Q: The target is a DUF3179 domain-containing protein from Gammaproteobacteria, with this sequence: MFNTPFNDIRLKNKQEVLALRFAGAPKNQLAIDTQFLIENPLYTNKVGQQKLIVLTDNTGANRVYDPEEVLLIHYDQDTTLTDNKGNRWLLTEGALTAADGKQLKRLPYHRAFWFGWYATYPNTRLIK

The starting minibinder is: MRRKIKFDNGKTYVVEAEKFGEQIFVRLAEEKNGEPDENPTGASLFAADLKLIELYILSAASAKKFTKSDREKLKKALKELYKEVISQ

Here is the predicted structure of the unmutated complex.
């Protein structure tokens, strides 16, 4: 058993994670292995009561949005998404925007080495 | 709420579901060392309709190698979890 906050065997110390925390849920954190996100470019989860979707484009860049009640089912890894009702959404830095002007807002996130994140939030959830 | 499913190849998968407003959050992961491991089977969604949940989870890229028998076990588990979650 390791007693230091820097020693978590779930992931290598220098592996990069996309990391999420929100002020409304200060005891809930989520870290996601960036390699996992390359393999899962349209990925859905939550932190506390905050729904989120992580999009990873064809260059590996990650963007996080609040999906609200929208079920996105396809992402072309560029700028276009499709929901389960067949609507198209355009990816922009600030929002996902539907043809009728509806927007799903962008959420803040961090990129970090696993060791740094774990040292600060040892009870973080980890997706790998 | 969760179900563990032993697949024909001996691997164990975990399906989790919880109520989230008018939707259900559903997650499928392979269990490794007693812990769910979403890589390579990391599929999850928010949805209200069981058929959409089944379609999404079974069609996730990580589900490509499921046998017909394993897919039926997964469908049964999803149906059971759905009924339990909506009754809460």
């Amino acid at each position: 058993m390791f007693n230091t906050p820097f020693n978590d065997i779930r992931l290598k110390n220098k592996q990069e994670v996309l990391a999420l925390r929100f002020a409304g849920a200060p005891k809930n954190q989520l870290a996601i292995d960036t390699q996992f996100l390359i393999e899962n470019p349209l990925y859905t989860n939550k932190v506390g009561q905050q729904k989120l979707i992580v999009l990873t484009d064809n260059t590996g860049a990650n963007r996080v949005y609040d999906p609200e009640e929208v079920l996105l089912i396809h992402y072309d890894q560029d700028t276009t998404l499709t929901d389960n009702k067949g609507n198209r959404w355009l990816l922009t830095e600030g929002a996902l925007t539907a043809a009728d002007g509806k927007q799903l807002k962008r959420l803040p996130y961090h990129r970090a080495f696993w060791f740094g994140w774990y040292a600060t939030y040892p009870n973080t959830r980890l997706i790998k | 709420m969760r179900r563990k499913i032993k697949f024909d190849n001996g691997k164990t998968y975990v399906v989790e579901a919880e109520k989230f407003g008018e939707q259900i959050f559903v997650r499928l992961a392979e269990e490794k060392n007693g812990e769910p491991d979403e890589n390579p089977t990391g599929a999850s969604l928010f949805a209200a309709d069981l058929k959409l949940i089944e379609l999404y989870i079974l069609s996730a890229a990580s589900a490509k190698k499921f046998t017909k028998s394993d897919r039926e076990k997964l469908k049964k588990a999803l149906k059971e979890l759905y009924k339990e979650v909506i009754s809460q």

A: All structures and binding effects discussed here are inferred by computation, not measured.

Q: What do the binder replacements glutamate 38 to tyrosine and phenylalanine 46 to methionine do to binding?

A: Predicted binding becomes far weaker, so the starting design remains the current lead. Its Glu38 rests against target Phe36 and Ile127 and hydrogen-bonds to Tyr43, while its Phe46, on the fourth strand, lies against target Thr44, Asn45, Lys46 and Lys51. The candidate has no reliable modelled position, and neither replacement can be blamed alone.

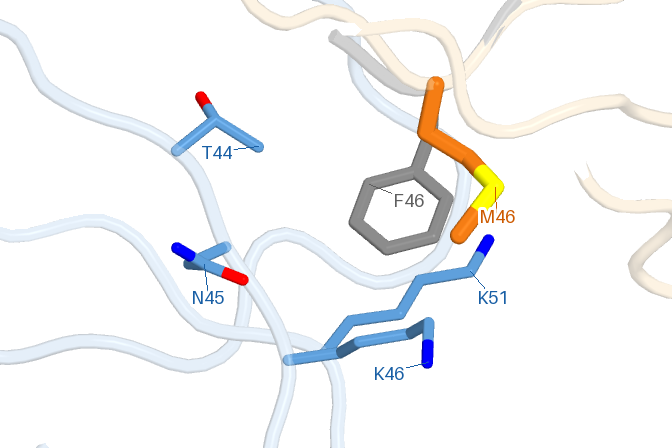
Phenylalanine 46 to methionine, overlaid on the earlier pose, with the old side chain gray, the new one orange and target Thr44, Asn45, Lys46 and Lys51 blue. Throughout, dashed lines are the polar contacts of just the one model drawn; the discussion ignores those that don't recur across predictions.

Q: With alanine 48 to valine and tyrosine 56 to isoleucine, binding stays about the same. True or false?

A: False; this candidate is predicted to bind better and becomes the current lead. In a binder loop, Ala48 has no consistent partner, whereas Val48 reaches target Leu71. On the first helix, Tyr56 only grazes target Leu42 and Leu72, and Ile56 grazes Ile73. Binder Phe46 loses contact with target Asn45. The added hydrophobic contact at 48 plausibly helps, though it is not isolated.

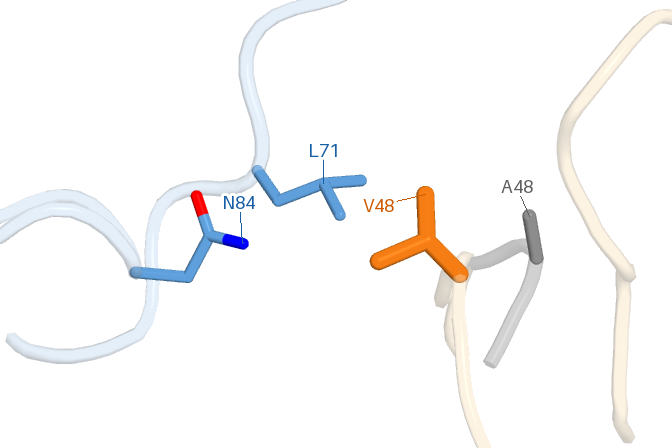
Alanine 48 to valine, with target Leu71 and Asn84.

Q: Were the binder to carry proline 40 to asparagine and alanine 60 to glutamine, how would it fare?

A: It is expected to bind better, and both replacements carry forward. These loop residues only skim the target: position 40 moves from Phe36 to Leu126, and position 60 newly brushes target Asn40. Elsewhere, binder Ser44 gains a hydrogen bond to target Tyr43, Ala61 meets target Glu39, and Phe46 trades target Thr44 for Asn45. The benefit may therefore come from a resettling of the interface.

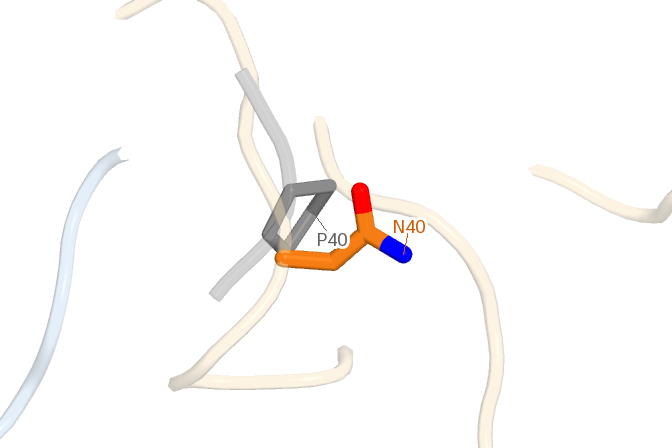
Proline 40 to asparagine, with the old binder overlaid on the new pose and no target residue near enough to draw.

Q: What follows from glutamine 23 to asparagine with valine 48 to lysine?

A: Computed binding falls sharply, and both are discarded. Gln23, on the binder's third strand, hydrogen-bonds to target Lys51 and Glu69 and, like Val48, leans on target Leu71. The candidate cannot be placed with confidence. Asparagine may be too short for those bonds, and a charged lysine may suit the leucine poorly.

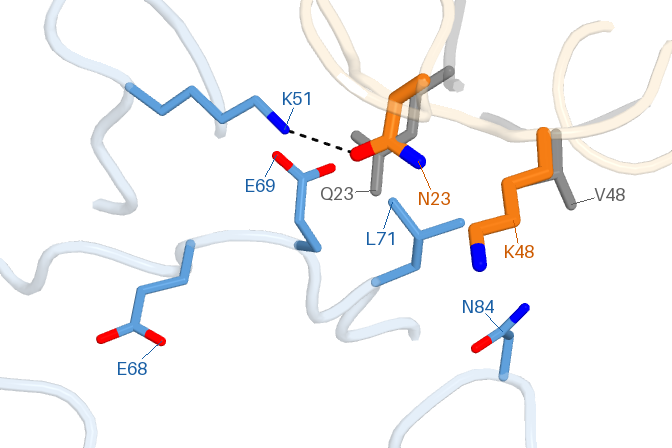
Glutamine 23 to asparagine and valine 48 to lysine, with target Lys51, Glu69 and Leu71.

Q: Is it true that asparagine 39 to aspartate binds about as well as the current lead?

A: True, as predicted, and the lead keeps Asn39. That loop residue contacts target Arg10 and hydrogen-bonds to the backbone of Leu126, while aspartate only skirts target Arg125 through Lys128. The contacts do not explain why this loss is tolerated.

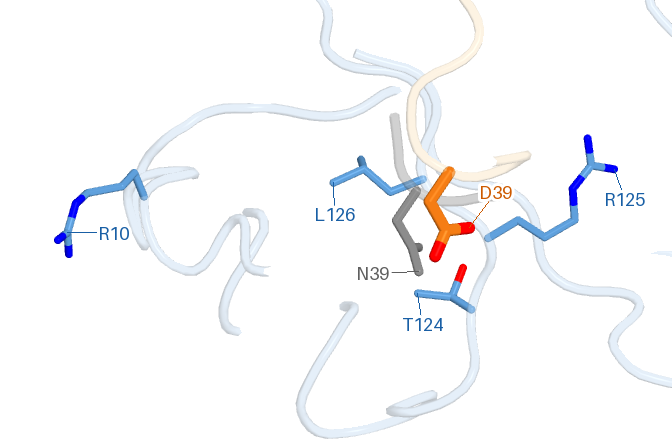
Asparagine 39 to aspartate, with target Arg10, Arg125 and Leu126.

Q: How would a candidate with serine 44 to proline and phenylalanine 46 to methionine compare?

A: It is expected to bind far worse, so the lead stands. Binder Ser44 hydrogen-bonds to target Tyr43 and the backbone of Thr44, and Phe46 covers target Asn45, Lys46 and Lys51. No dependable arrangement emerges for the candidate. Proline lacks both a hydroxyl and a backbone amide hydrogen and often disrupts strands, but losing the aromatic ring could matter too.

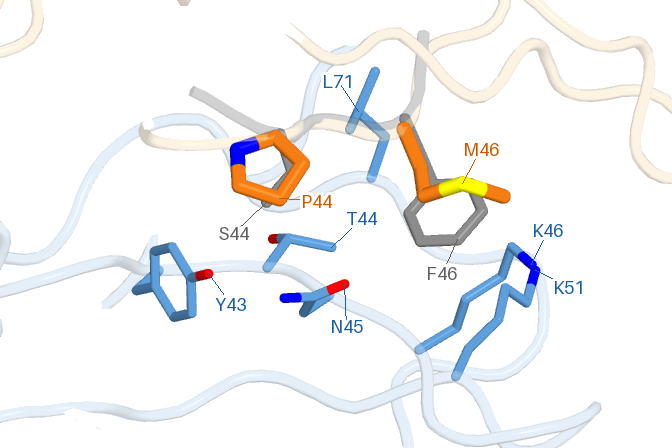
Serine 44 to proline and phenylalanine 46 to methionine, with target Tyr43 through Lys46 and Lys51.

Q: What is the effect of glutamate 18 to glutamine and leucine 52 to asparagine?

A: Modelled binding weakens, and neither is kept. Glu18, on the binder's second strand, forms a salt bridge with target Lys46, which neutral glutamine hardly reaches. On the first helix, Leu52 lightly touches target Leu71 and Ile73, and asparagine only Ile73. The lost charge pair is a plausible cause, though the replacements come together.

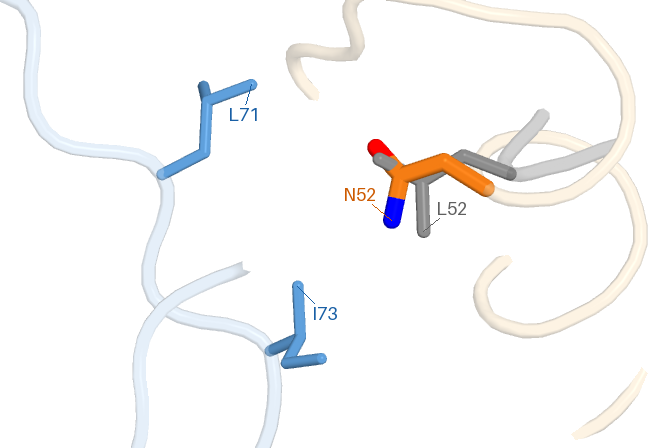
Leucine 52 to asparagine, with target Leu71 and Ile73.

Q: Glutamate 18 to leucine with serine 44 to phenylalanine matches the current lead. True or false?

A: False; predicted binding is much worse, and the pair is dropped. The candidate has no trustworthy placement, but these hydrophobic side chains cannot reproduce the salt bridge to target Lys46 or the hydroxyl's hydrogen bonding around target Tyr43 and Thr44. Phenylalanine may also crowd the site.

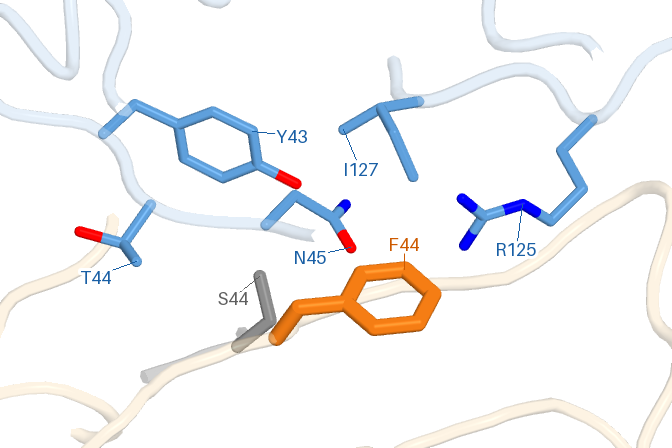
Serine 44 to phenylalanine, with target Tyr43, Thr44, Asn45, Arg125 and Ile127.

Q: Suppose the binder carries phenylalanine 20 to tyrosine and valine 48 to isoleucine. How does it fare?

A: Worse, by prediction, so the lead is unchanged. Phe20, on the second strand, lies against target Lys46, Gln49 and Lys51. Tyrosine keeps the lysine contacts but exchanges packing on Gln49 for a hydrogen bond to its backbone. Binder Ile48 meets target Leu71 as valine does. Such similar contacts leave the decline unexplained.

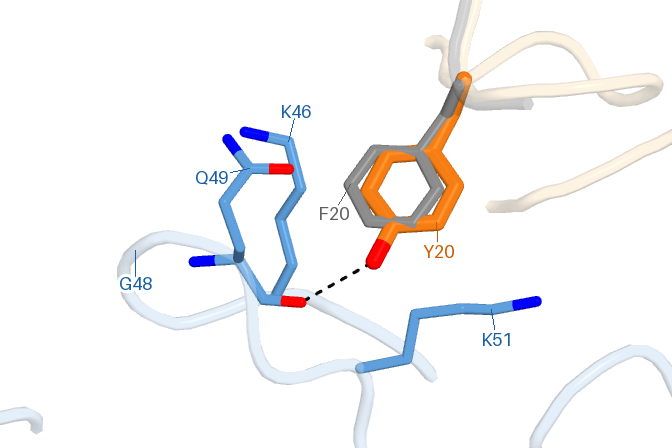
Phenylalanine 20 to tyrosine, with target Lys46, Gly48, Gln49 and Lys51.

Q: What happens with glutamine 23 to aspartate and alanine 47 to proline?

A: Computed binding becomes far weaker, and both are set aside. The candidate finds no convincing position on the target. Aspartate is shorter than glutamine and could repel target Glu69, a partner of binder Gln23. Ala47 only grazes target Leu71, so any harm from proline may come through distorting the binder's fourth strand.

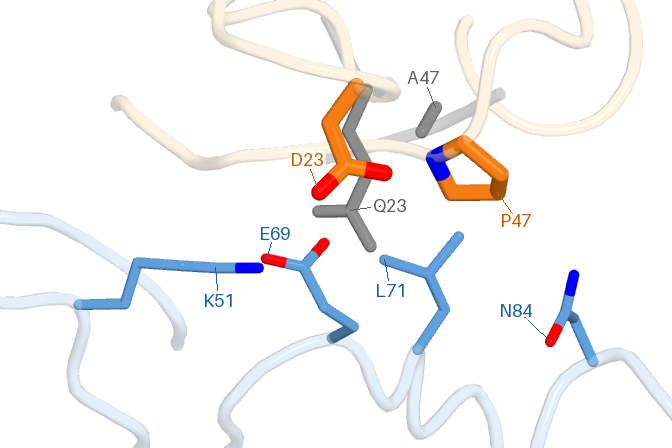
Glutamine 23 to aspartate and alanine 47 to proline, overlaid on the earlier pose, with target Lys51, Glu69 and Leu71.

Q: Does phenylalanine 46 to tyrosine leave binding about equal?

A: No, it is predicted to bind far worse, and Phe46 stays. That ring sits against target Asn45, Lys46 and Lys51, and adding just a hydroxyl leaves the binding arrangement uncertain. The site may lack room for the oxygen, or a partner to compensate for burying it.

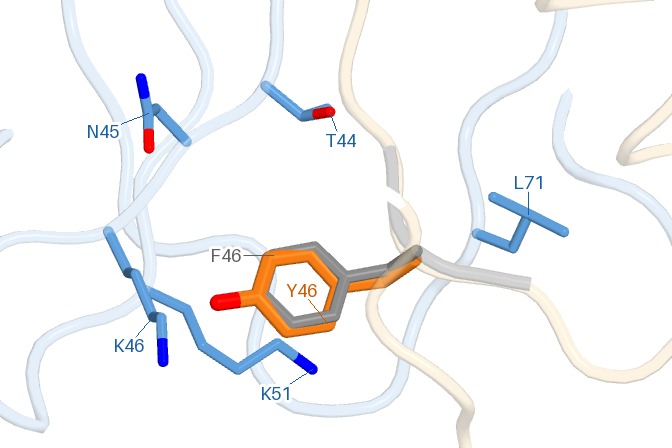
Phenylalanine 46 to tyrosine, with target Asn45, Lys46, Lys51 and Leu71.

Q: How would the binder do with asparagine 39 to lysine?

A: Far worse in the prediction, so Asn39 remains. Lysine still contacts target Arg10, and the hydrogen bond to target Leu126 now runs between backbones. Binder Phe46 shifts from target Asn45 to Thr44. A positive charge beside Arg10 may be the trouble, which fits the tolerance of both asparagine and aspartate.

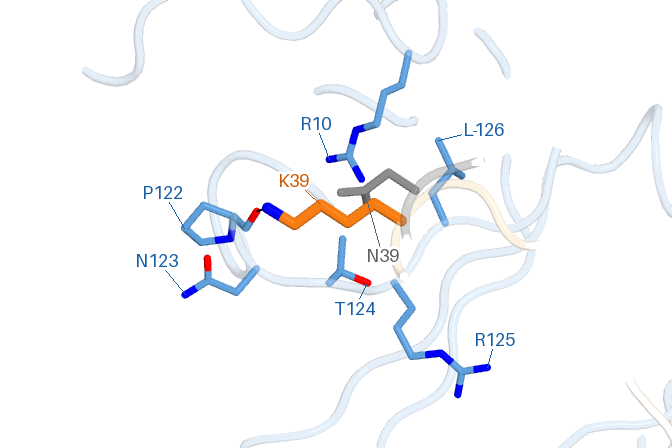
Asparagine 39 to lysine, with target Arg10 and Pro122 through Leu126.

Q: What consequence does isoleucine 56 to leucine have?

A: Predicted binding becomes stronger, making this candidate the current lead. Ile56 has no persistent target contact at this stage, whereas Leu56 settles against target Ile73. Leucine branches farther from the backbone, which probably helps it reach this hydrophobic neighbour, and it generally suits helices better.

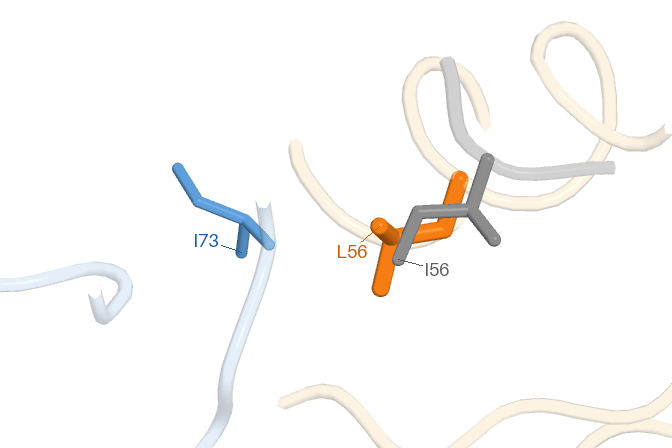
Isoleucine 56 to leucine, with target Ile73.

Q: Glutamate 38 to serine plus serine 44 to glutamine makes little difference. True or false?

A: False; modelled binding is much weaker, and neither carries forward. Binder Glu38 by now forms a salt bridge with target Lys27, which serine gives up for a backbone hydrogen bond to target Arg125. Gln44 still bonds to target Tyr43 and lies against it and Asn45, but loses the bonds to Thr44. Binder Phe25 also leaves target Asn45, and Ala61 leaves target Glu39 and Asn40, suggesting a wider disturbance.

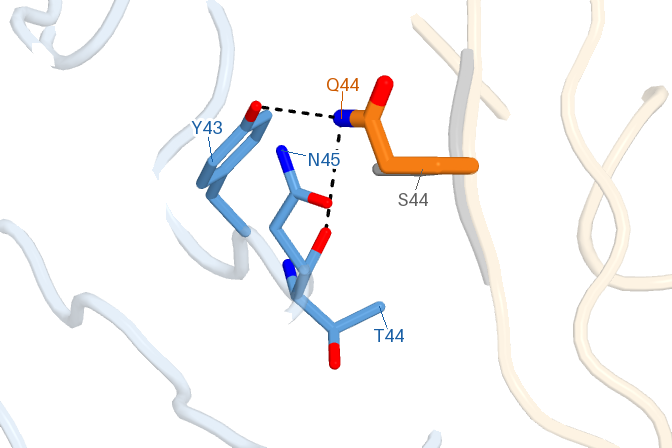
Serine 44 to glutamine, with target Tyr43, Thr44 and Asn45.

Q: Were it to carry glycine 42 to alanine and alanine 47 to tyrosine, where would the binder stand?

A: Far below the current lead in predicted binding, so both are dropped. Loop residue Gly42 brushes target Phe36, while alanine makes no lasting contact. Position 47 grazes target Leu71 either way. These faint contacts do not account for so large a loss.

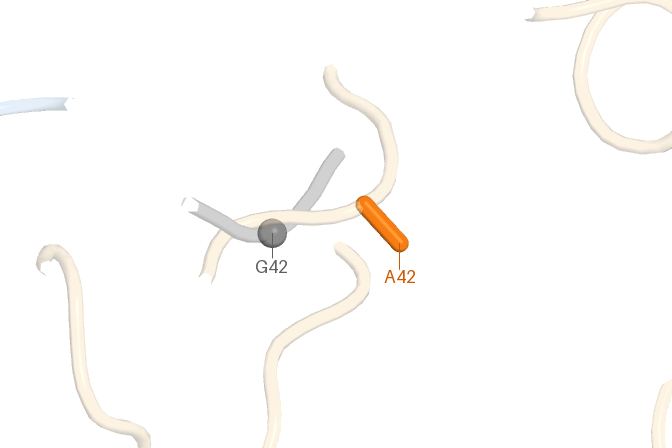
Glycine 42 to alanine, with no target residue near enough to draw.

Q: What does glutamine 23 to arginine do?

A: It greatly weakens computed binding, and the lead keeps Gln23. Glutamine hydrogen-bonds to target Lys51 and the backbone of Glu69 while resting on Leu71. With arginine, the binder cannot be positioned reliably. Its extra length and its positive charge near Lys51 are both possible causes.

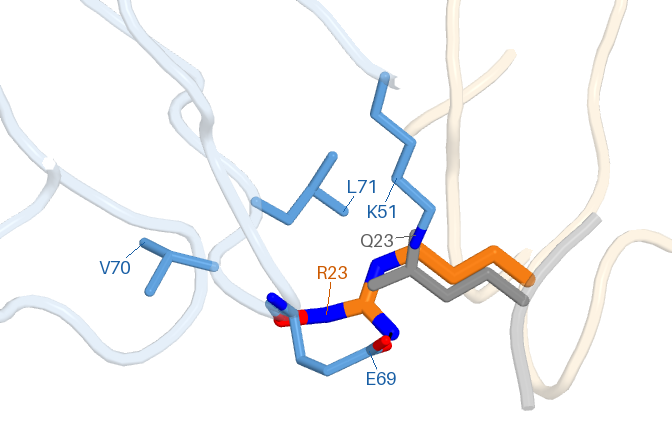
Glutamine 23 to arginine, with target Lys51, Glu69, Val70 and Leu71.

Q: Is a candidate with phenylalanine 25 to asparagine and asparagine 40 to histidine on par with the current lead?

A: No, it is expected to bind far worse and is not adopted. Phe25, on the third strand, covers target Asn45 and Lys46, while asparagine scarcely reaches Lys46. Binder Ser44 loses its bond to target Tyr43 and meets Asn45, and binder Arg27 moves from near target Arg125 to near Lys46, also positive. Position 40 stays peripheral, so the lost ring is the likelier cause, though unproven.

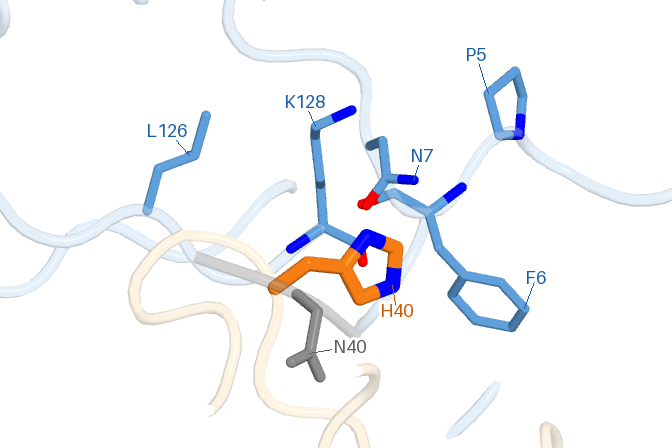
Asparagine 40 to histidine, with target Pro5 through Asn7, Leu126 and Lys128.

Q: How would phenylalanine 20 to aspartate with glutamine 60 to arginine fare?

A: Much worse, by prediction, leaving the lead in place. Asp20 forms salt bridges with target Lys46 and Lys51 in place of the ring's packing, and Arg60 only skims target Asn40 and Leu42 through Thr44. Binder Asn39 loses its bond to target Leu126, and Leu52 its contact with target Asn84. Exposed salt bridges may be a poor substitute for a ring against the lysines' hydrocarbon stems.

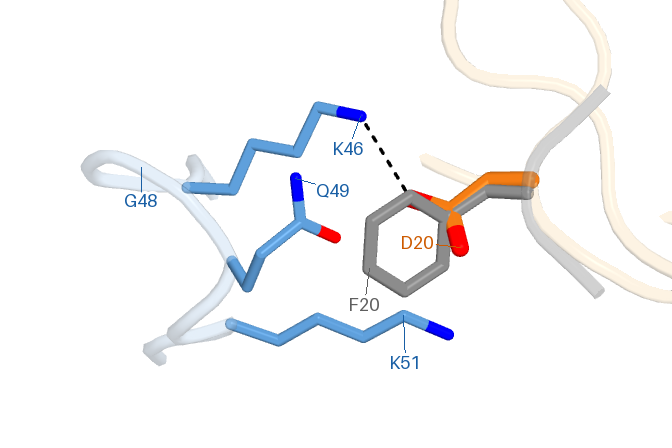
Phenylalanine 20 to aspartate, with target Lys46, Gly48, Gln49 and Lys51.

Q: What results from alanine 29 to serine and leucine 52 to glutamate?

A: Predicted binding drops steeply, and neither is retained. Binder position 29, on the third strand, has no stable target contact in either form. Glu52 keeps leucine's contact with target Asn84 and adds a hydrogen bond, so the contacts offer no clear explanation. Placing a charge near target Leu71 and Ile73 may be costly.

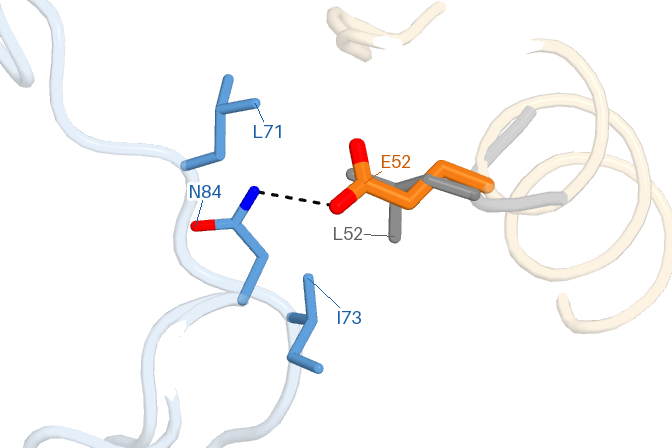
Leucine 52 to glutamate, with target Leu71, Ile73 and Asn84.

Q: Which design comes out best overall?

A: The current lead, with this sequence: MRRKIKFDNGKTYVVEAEKFGEQIFVRLAEEKNGEPDENNTGASLFAVDLKLIELLILSQASAKKFTKSDREKLKKALKELYKEVISQ

It differs from the start by proline 40 to asparagine, alanine 48 to valine, tyrosine 56 to leucine and alanine 60 to glutamine. It is predicted to bind far better, with a confidently modelled interface.

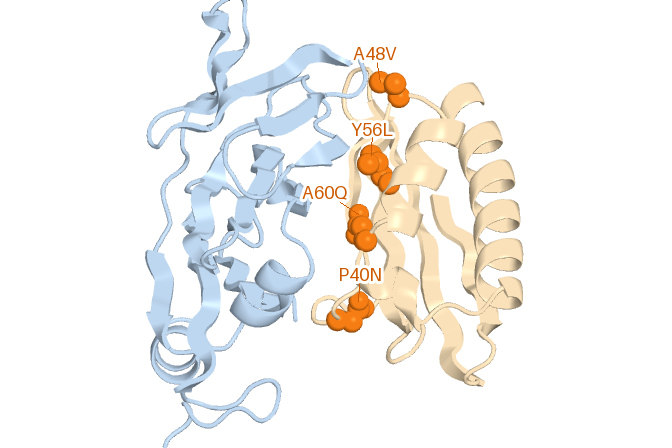
The whole final complex, with the target pale blue, the binder pale orange and side chains that differ from the start as orange spheres.

Q: What does this target want from a binder?

A: The predictions favor phenylalanines at binder positions 20, 25 and 46, gathered around target Lys46 and its neighbours Asn45, Gln49 and Lys51. They also favor aliphatic side chains alongside: Val48 on target Leu71, Leu52 on Asn84 and Leu56 on Ile73, the last being the only gain traced to a single replacement.

Among polar contacts, they favor a small Ser44 bonding to target Tyr43 and Thr44, Gln23 reaching target Lys51 and Glu69, and Glu18 and Glu38 paired with target Lys46 and Lys27, respectively. Binder position 39 accepts asparagine or aspartate, and binder Asn40 and Gln60 are favored as a pair.

They most clearly disfavor tyrosine at 46, arginine at 23 and lysine at 39. Less certainly, because the evidence comes from paired replacements, they disfavor proline in the fourth strand, bulk at 44, charge at 48 or 52, and small polar residues in place of the aromatic rings.